Designing a minibinder for ribosomal RNA small subunit methyltransferase G

The target is ribosomal RNA small subunit methyltransferase G from Parvularculaceae, and the sequence used here may be one domain of the protein.

Target sequence: MVETPHSLTEFVAAFPVSRETSDKIAAFDALFLDWAARLNLVAKSSVEDRWTRHYLDSAQILPLLPKEAKRIVDLGSGGGFPALFLALIDDHPKRHYFLVESIAKKCAFLREVAIKLDLGNVTIINDRIESRPDLRPADVVTARALAGLSKLLAYALPISSVRTMCIFMKGEKAEEELTAASGQWKMDVTRHPSRTHEAATILEIRNIARAR

The site on the target includes a helical patch with Asp34, Trp35 and Arg38, and another with Ala104, Lys105, Ala108, Arg111, Glu112 and Ile115. Around them lie Asn126 in a strand and the loop residues Leu39, Ser102, Ile103, Asp127 and Arg128. The binder has 75 residues and meets this surface with its second and fourth helices.

Starting binder sequence: MSLKEVVEKAIEKLNKSNTFKEYIKAMEEAEEELKNLSIEEIRELLDFLDKNKGKYKSGRHLYIYGLLKEKLEKQ

Modelled complex:
Amino acid sequence: MVETPHSLTEFVAAFPVSRETSDKIAAFDALFLDWAARLNLVAKSSVEDRWTRHYLDSAQILPLLPKEAKRIVDLGSGGGFPALFLALIDDHPKRHYFLVESIAKKCAFLREVAIKLDLGNVTIINDRIESRPDLRPADVVTARALAGLSKLLAYALPISSVRTMCIFMKGEKAEEELTAASGQWKMDVTRHPSRTHEAATILEIRNIARAR
Amino acid sequence: MSLKEVVEKAIEKLNKSNTFKEYIKAMEEAEEELKNLSIEEIRELLDFLDKNKGKYKSGRHLYIYGLLKEKLEKQ
Repeated sequence: MVETPHSLTEFVAAFPVSRETSDKIAAFDALFLDWAARLNLVAKSSVEDRWTRHYLDSAQILPLLPKEAKRIVDLGSGGGFPALFLALIDDHPKRHYFLVESIAKKCAFLREVAIKLDLGNVTIINDRIESRPDLRPADVVTARALAGLSKLLAYALPISSVRTMCIFMKGEKAEEELTAASGQWKMDVTRHPSRTHEAATILEIRNIARAR
Repeated sequence: MSLKEVVEKAIEKLNKSNTFKEYIKAMEEAEEELKNLSIEEIRELLDFLDKNKGKYKSGRHLYIYGLLKEKLEKQ
């Protein structure tokens, strides 16, 4: 059964957070609405459903993060989903989020949020991921809606170690993409159902390697 | 006015912006002022920003840096 919050109150009922974090989410929502009206941060049709399609959709990733994971690298961060939103709600004292986004205007949005909400656990990287192998090692690699699975795996491999967990948020074509990737890639896959969309699947992937 | 002076004034406008509308307007003005640059001019401006990065307070100059990098990559 999917969850469909439409407000901060409904979001907190679905995903309990402290009052301090709740206040930060409200401030983020105001900034997001201003910028989304001027930029293509997310599909415009999805802005009205943002509490479900972006905020809860991002928040559901947090329990999947290993407790020891400290370096989270997000590919194609866009409007901040999932990783800016995760950084906003995460109270882990040592976790740091590296948001990789190649589009300067989107990075400007991400920076303004980090500054105005005083997010000390975020670094915005205005680059293509291919030019940043120095981000190795990532403890977790996240991505939503950036590319097909094979391309995401190719992006993740250079920044991965033996401990790296990839979390790729996929739509209804997740199984098709896994089948297509299996000819080129070896990987250990765990599937997690999405709390926000019946047809969506969150892929947990470990031990990625090229198949020969 | 030199291109370096154009860039510095654009950064100043970004840094002085107190509202969302002012910031968006400053970004749009910078895009317009920097729209017709040669590859050589872009490289010169990126070098200039690299050498002067300690001068800028807010990090908003990084929008200009990112914009120039995007233009260079488009070739």

Every structure and binding outcome described here comes from computational prediction, and none has been measured. Each mutant is made from the running best, initially the starting design, and compared with it.

1. Problem: What happens when E70K reverses a charge in binder helix 4? Solution: It is expected to hurt badly. The binder's Glu70 rests against target Ile103 and Ala104 and hydrogen-bonds to the Ala104 backbone, whereas the mutant has no reliably predicted position on the target. A lysine side chain cannot accept a hydrogen bond, which may explain the loss. The starting design stays.

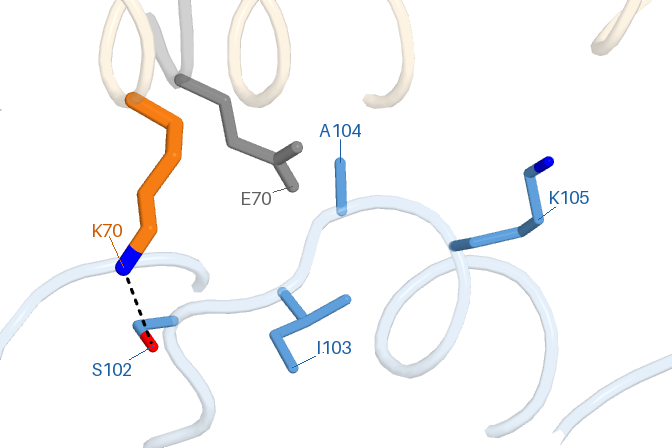
E70K is shown near target Ile103 and Ala104, with the old side chain in gray, the new one in orange and target residues in blue. The close-ups each come from a single predicted structure, whose polar contacts are dashed; the text counts only contacts that most of the models share.

2. Problem: How does the design respond to M27R, which puts a positive charge in helix 2? Solution: This is expected to hurt greatly, and it is dropped. Binder Met27 lies against target Trp35 and Lys105, and with arginine the docking becomes uncertain. A flexible nonpolar chain probably suits the tryptophan ring better than a large charged group, especially with a lysine nearby.

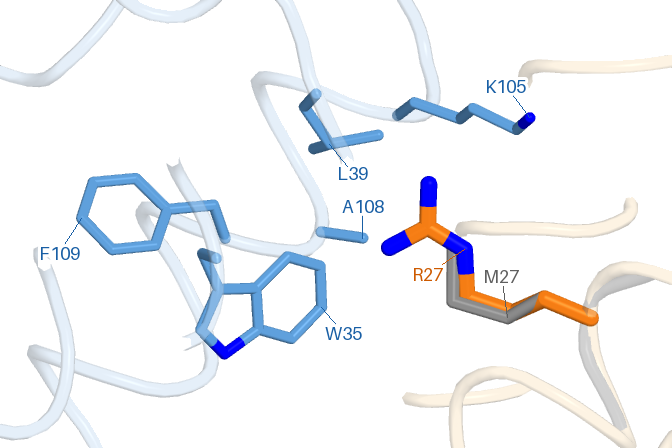
M27R is laid onto the earlier design's pose, near target Trp35, Lys105 and Ala108.

3. Problem: What follows from E28W+E70D, an aromatic ring in helix 2 and a shorter acid in helix 4? Solution: The pair is expected to hurt severely and is not kept. Binder Glu28 forms a salt bridge with target Arg38, which tryptophan cannot do, and aspartate at binder position 70 may be too short to reach the backbone of target Ala104. No dependable complex emerges, and the blame cannot be divided between the replacements.

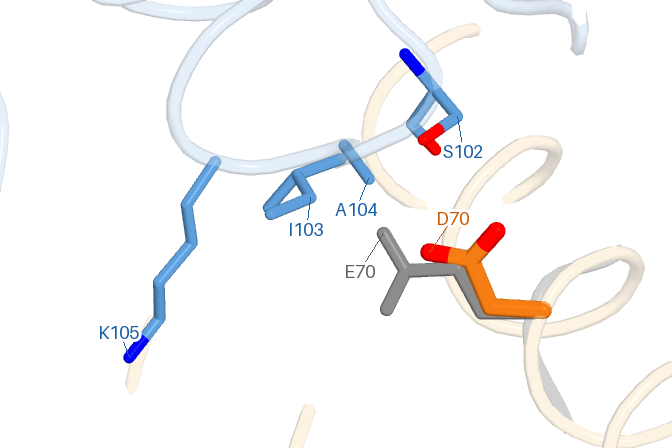
E70D is laid onto the earlier design's pose, beside target Ile103 and Ala104.

4. Problem: Does it matter if F20L trades an aromatic ring in helix 2 for a smaller aliphatic group? Solution: Yes, it is expected to help. Binder Leu20 touches target Asp34, Trp35 and Arg38, just as phenylalanine does. Elsewhere, binder Ile24 gains contact with target Leu39, and binder Glu73 with target Arg128, so the smaller side chain may let both helices settle more favorably. This mutant becomes the running best.

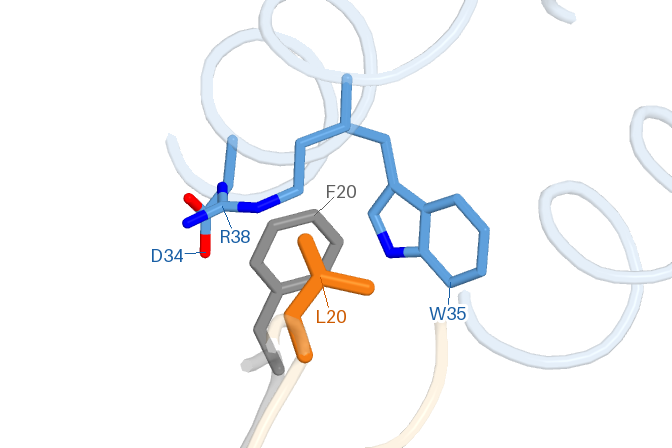
F20L is shown with target Asp34, Trp35 and Arg38.

5. Problem: What does I39K do by replacing a nonpolar residue in helix 3 with a charged one? Solution: It is expected to make little difference. Neither isoleucine nor lysine at this binder position makes lasting contact with the target, which probably explains why so different a side chain is tolerated. The running best keeps isoleucine.

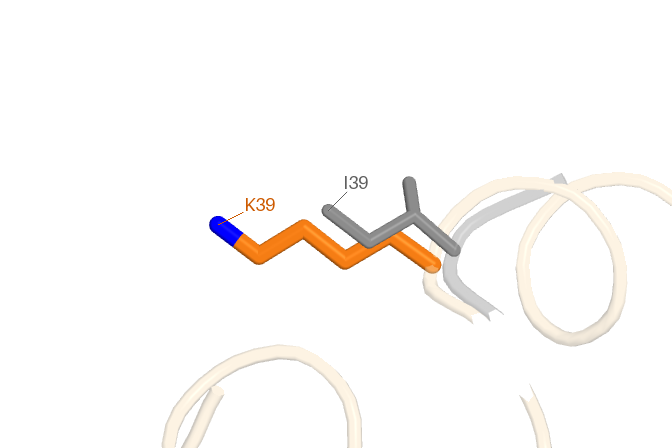
I39K is shown with no target residue near enough to draw.

6. Problem: How does G66D fare, adding an acidic side chain to helix 4? Solution: The replacement is expected to hurt. Binder Gly66 only grazes target Ala104 and Asn126, while aspartate presses against both and forms a salt bridge with target Arg111. These added contacts do not explain the decline, although crowding or the cost of partly burying a charge might outweigh them. Glycine stays.

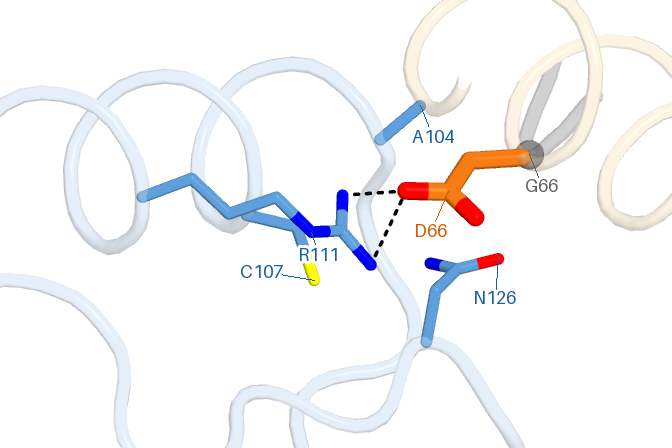
G66D is shown among target Ala104, Arg111 and Asn126.

7. Problem: What comes of S58T+Y63Q, which adds a methyl group in a loop and puts an amide in helix 4? Solution: Together they are expected to hurt a great deal, and neither is retained. Binder Ser58 just brushes target Ile115, while binder Tyr63 sits against target Ala104 and Lys105. The mutant cannot be placed with confidence. Losing the broad tyrosine ring seems the likelier cause, but this pair does not isolate it.

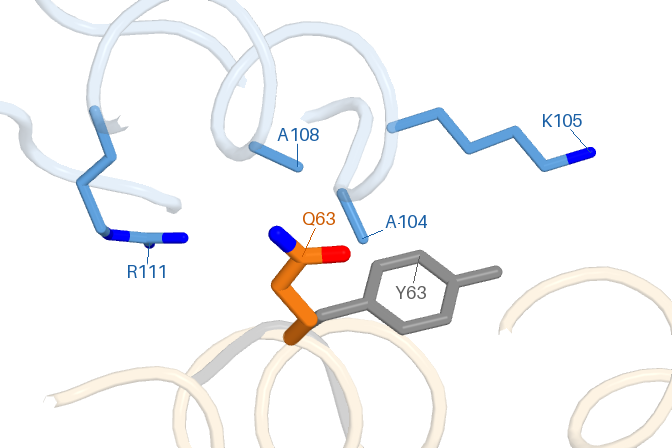
Y63Q is laid onto the earlier design's pose, near target Ala104 and Lys105.

8. Problem: What if E70Q removes a charge from helix 4 while preserving side-chain length? Solution: The effect is expected to be about neutral. Binder Gln70 loses the close packing against target Ile103 and Ala104 but retains the hydrogen bond to the Ala104 backbone. Set beside E70K, this suggests that accepting that bond matters more than carrying a negative charge. The running best keeps glutamate.

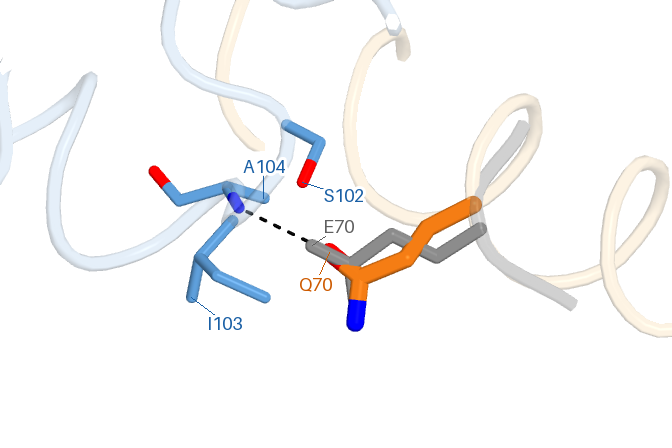
E70Q is shown beside target Ser102, Ile103 and Ala104.

9. Problem: How does helix 2 respond to M27F, an exchange of one nonpolar residue for another? Solution: It is expected to hurt sharply, so methionine remains. In the running best, binder Met27 leans on target Trp35, but phenylalanine yields no trustworthy arrangement. Since arginine also fares poorly here, the position may need the slim, flexible shape of methionine as well as its nonpolar character.

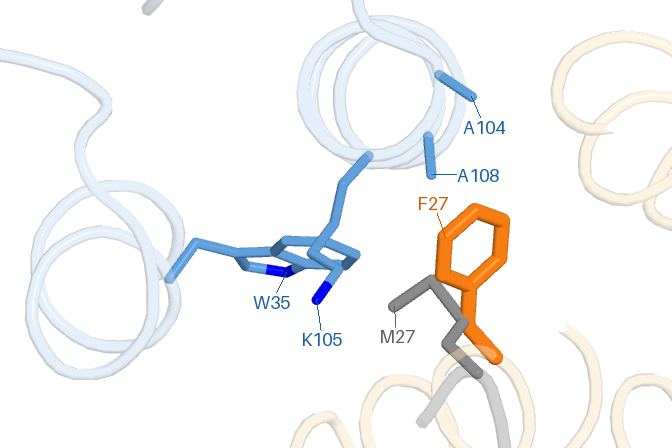
M27F is shown with target Trp35, Lys105 and Ala108.

10. Problem: What is the effect of R60H+E70S, which shortens two charged side chains in helix 4? Solution: The combination is expected to hurt heavily and is discarded. Binder Arg60 forms a salt bridge with target Glu112, and binder Glu70 bonds to the backbone of target Ala104. The mutant's placement is unresolved. Histidine is mostly uncharged and serine has little reach, so either or both could be responsible.

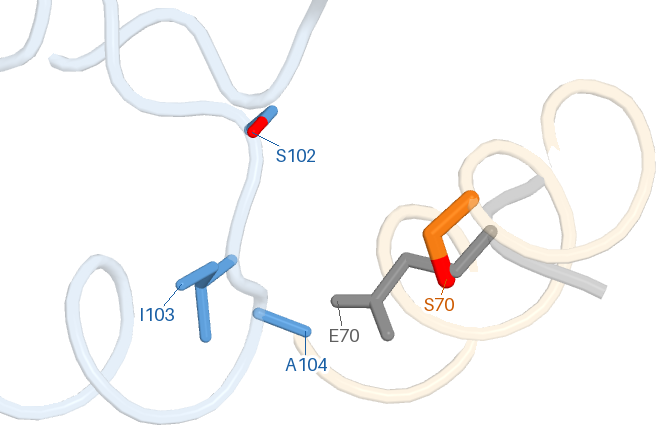
E70S is shown near target Ser102, Ile103 and Ala104.

11. Problem: Where does E28D+E73N lead, with a shorter acid in helix 2 and a neutral amide in helix 4? Solution: This pair is expected to help. Binder Glu28 only skims target Lys105 in the running best, whereas Asp28 forms a salt bridge with it. Binder Asn73 keeps the contact with target Arg128 while removing a negative charge close to target Asp127. Both changes make electrostatic sense, though neither can be credited alone, and both are carried forward.

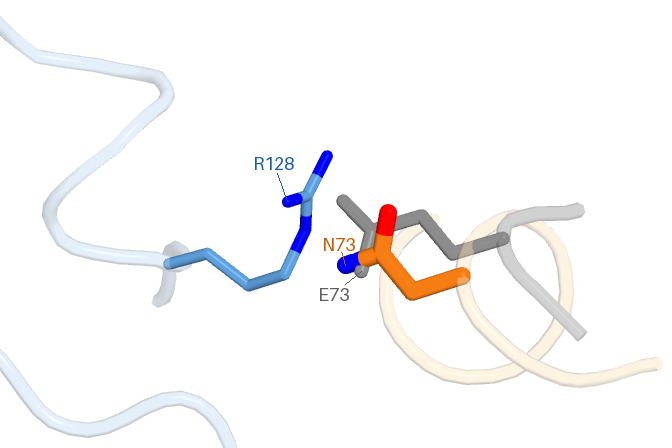
E73N is shown next to target Arg128.

12. Problem: What does the charge reversal K21E do in helix 2? Solution: Little change is expected. Binder Lys21 makes only glancing contact with target Arg38, and the same is true of glutamate. Opposite charges might attract, but no salt bridge appears, perhaps because the side chains meet so loosely. Lysine is retained.

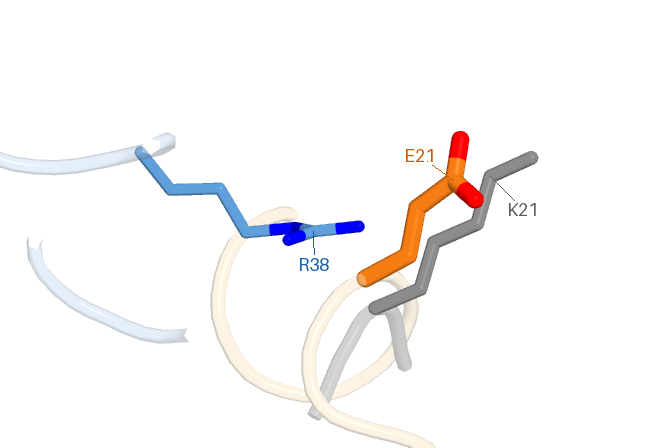
K21E is shown next to target Arg38.

13. Problem: How much changes when Y23L removes an aromatic ring from helix 2? Solution: It is expected neither to help nor to hurt appreciably. Leucine touches target Trp35 and Glu112, as binder Tyr23 does. Nonpolar bulk therefore seems sufficient here, without the ring or its hydroxyl group. The running best is unchanged.

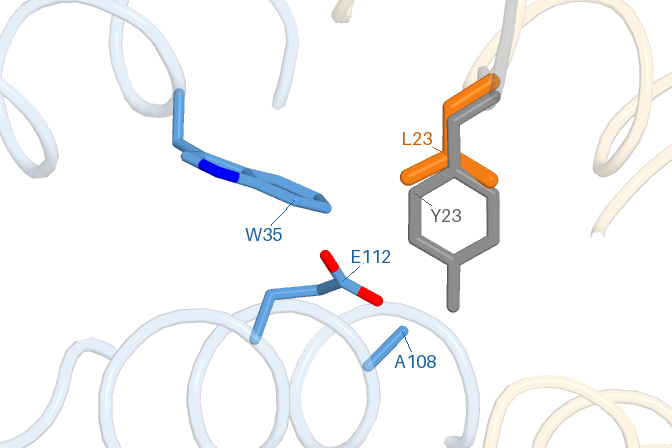
Y23L is shown with target Trp35, Ala108 and Glu112.

14. Problem: What results when G66K gives helix 4 a long, positive side chain? Solution: This is expected to hurt severely, and glycine is kept. The light contact of binder Gly66 with target Ala104 and Asn126 gives way to a complex too uncertain to interpret. Because an acid and a base both do worse here, lack of room is a more plausible explanation than the sign of the charge.

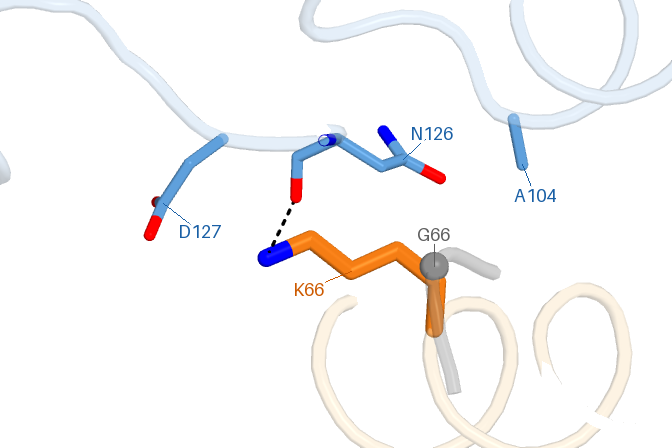
G66K is shown near target Ala104, Asn126 and Asp127.

15. Problem: How do the nearby helix 4 replacements Y63T+G66D behave together? Solution: They are expected to hurt greatly and are left behind. Binder Tyr63 covers target Ala104 and Lys105, and binder Gly66 lies lightly against target Ala104 and Asn126, but the mutant finds no convincing fit. G66D alone is unfavorable in an earlier design, and losing the tyrosine ring may add to the damage.

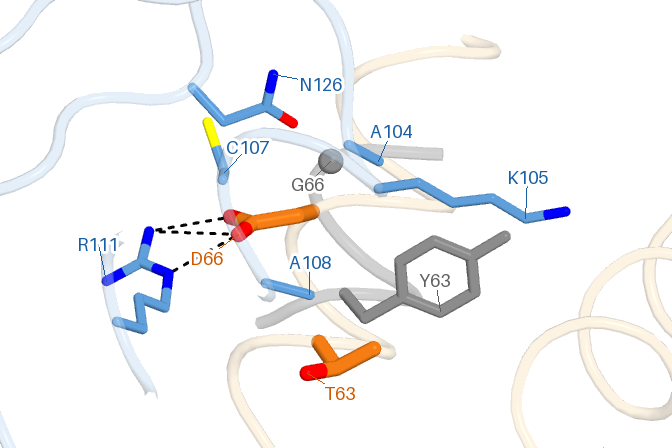
Y63T+G66D is shown among target Ala104, Lys105, Arg111 and Asn126.

16. Problem: What happens when D28R swaps a short acid in helix 2 for a long base? Solution: The swap is expected to hurt badly. Binder Asp28 forms a salt bridge with target Lys105, and with arginine no clear binding arrangement is predicted. Turning an attraction into a repulsion is a likely cause, possibly along with the extra bulk. Aspartate stays.

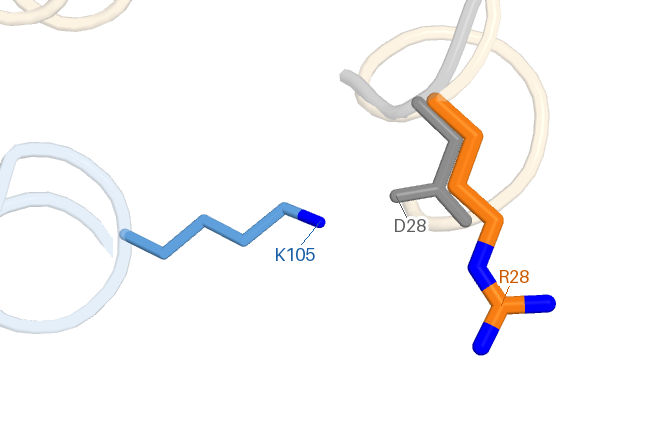
D28R is laid onto the earlier design's pose, beside target Lys105.

17. Problem: What does L20V do by placing a smaller branched side chain in helix 2? Solution: It is expected to help, and it is kept. Binder Val20 still touches target Asp34 and Trp35 but gives up leucine's contact with target Arg38, against which binder Lys21 now rests. The progression from phenylalanine to leucine to valine suggests that less bulk lets this helix sit better.

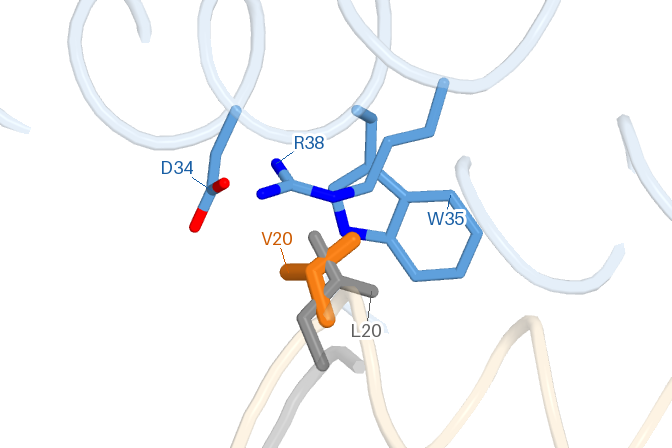
L20V is shown with target Asp34, Trp35 and Arg38.

The best design overall carries F20V+E28D+E73N relative to the start. It is predicted to be a far better binder than the starting design, and its interface is modelled with confidence.

Final binder sequence: MSLKEVVEKAIEKLNKSNTVKEYIKAMDEAEEELKNLSIEEIRELLDFLDKNKGKYKSGRHLYIYGLLKEKLNKQ

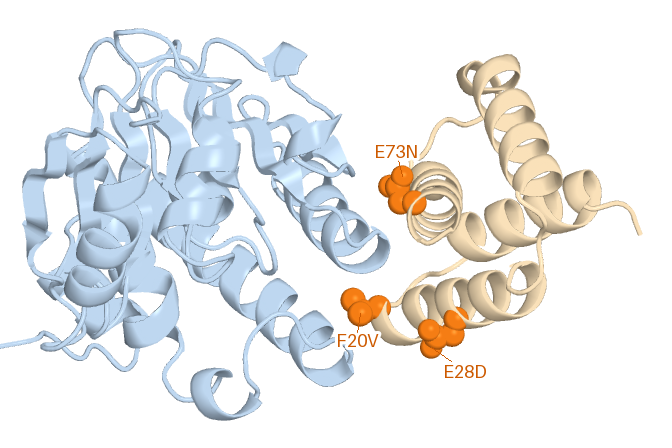
The whole final complex is shown with the target in pale blue, the binder in pale orange and the side chains changed by F20V+E28D+E73N as orange spheres.

In binder helix 2, the predictions favor a largely nonpolar cluster around target Trp35: a compact valine at position 20, tyrosine or leucine at 23, and methionine at 27, alongside the untested Ile24. They also favor acids facing target Lys105, supplied by binder Asp28 and the untested Glu31.

In binder helix 4, they favor glycine at 66 and glutamate or glutamine at 70 to hydrogen-bond with the backbone of target Ala104. Binder Arg60 pairing with target Glu112, binder Tyr63 over target Ala104 and Lys105, and a neutral residue at binder position 73 all look useful, although that evidence comes from paired replacements. The binder's Leu62 and Lys69, never varied, complete the interface by contacting target Arg111, Asn126 and Asp127.

The predictions argue against arginine or phenylalanine at binder position 27, a positive charge at 28 or 70, and a charged side chain at 66, even one that makes a new salt bridge.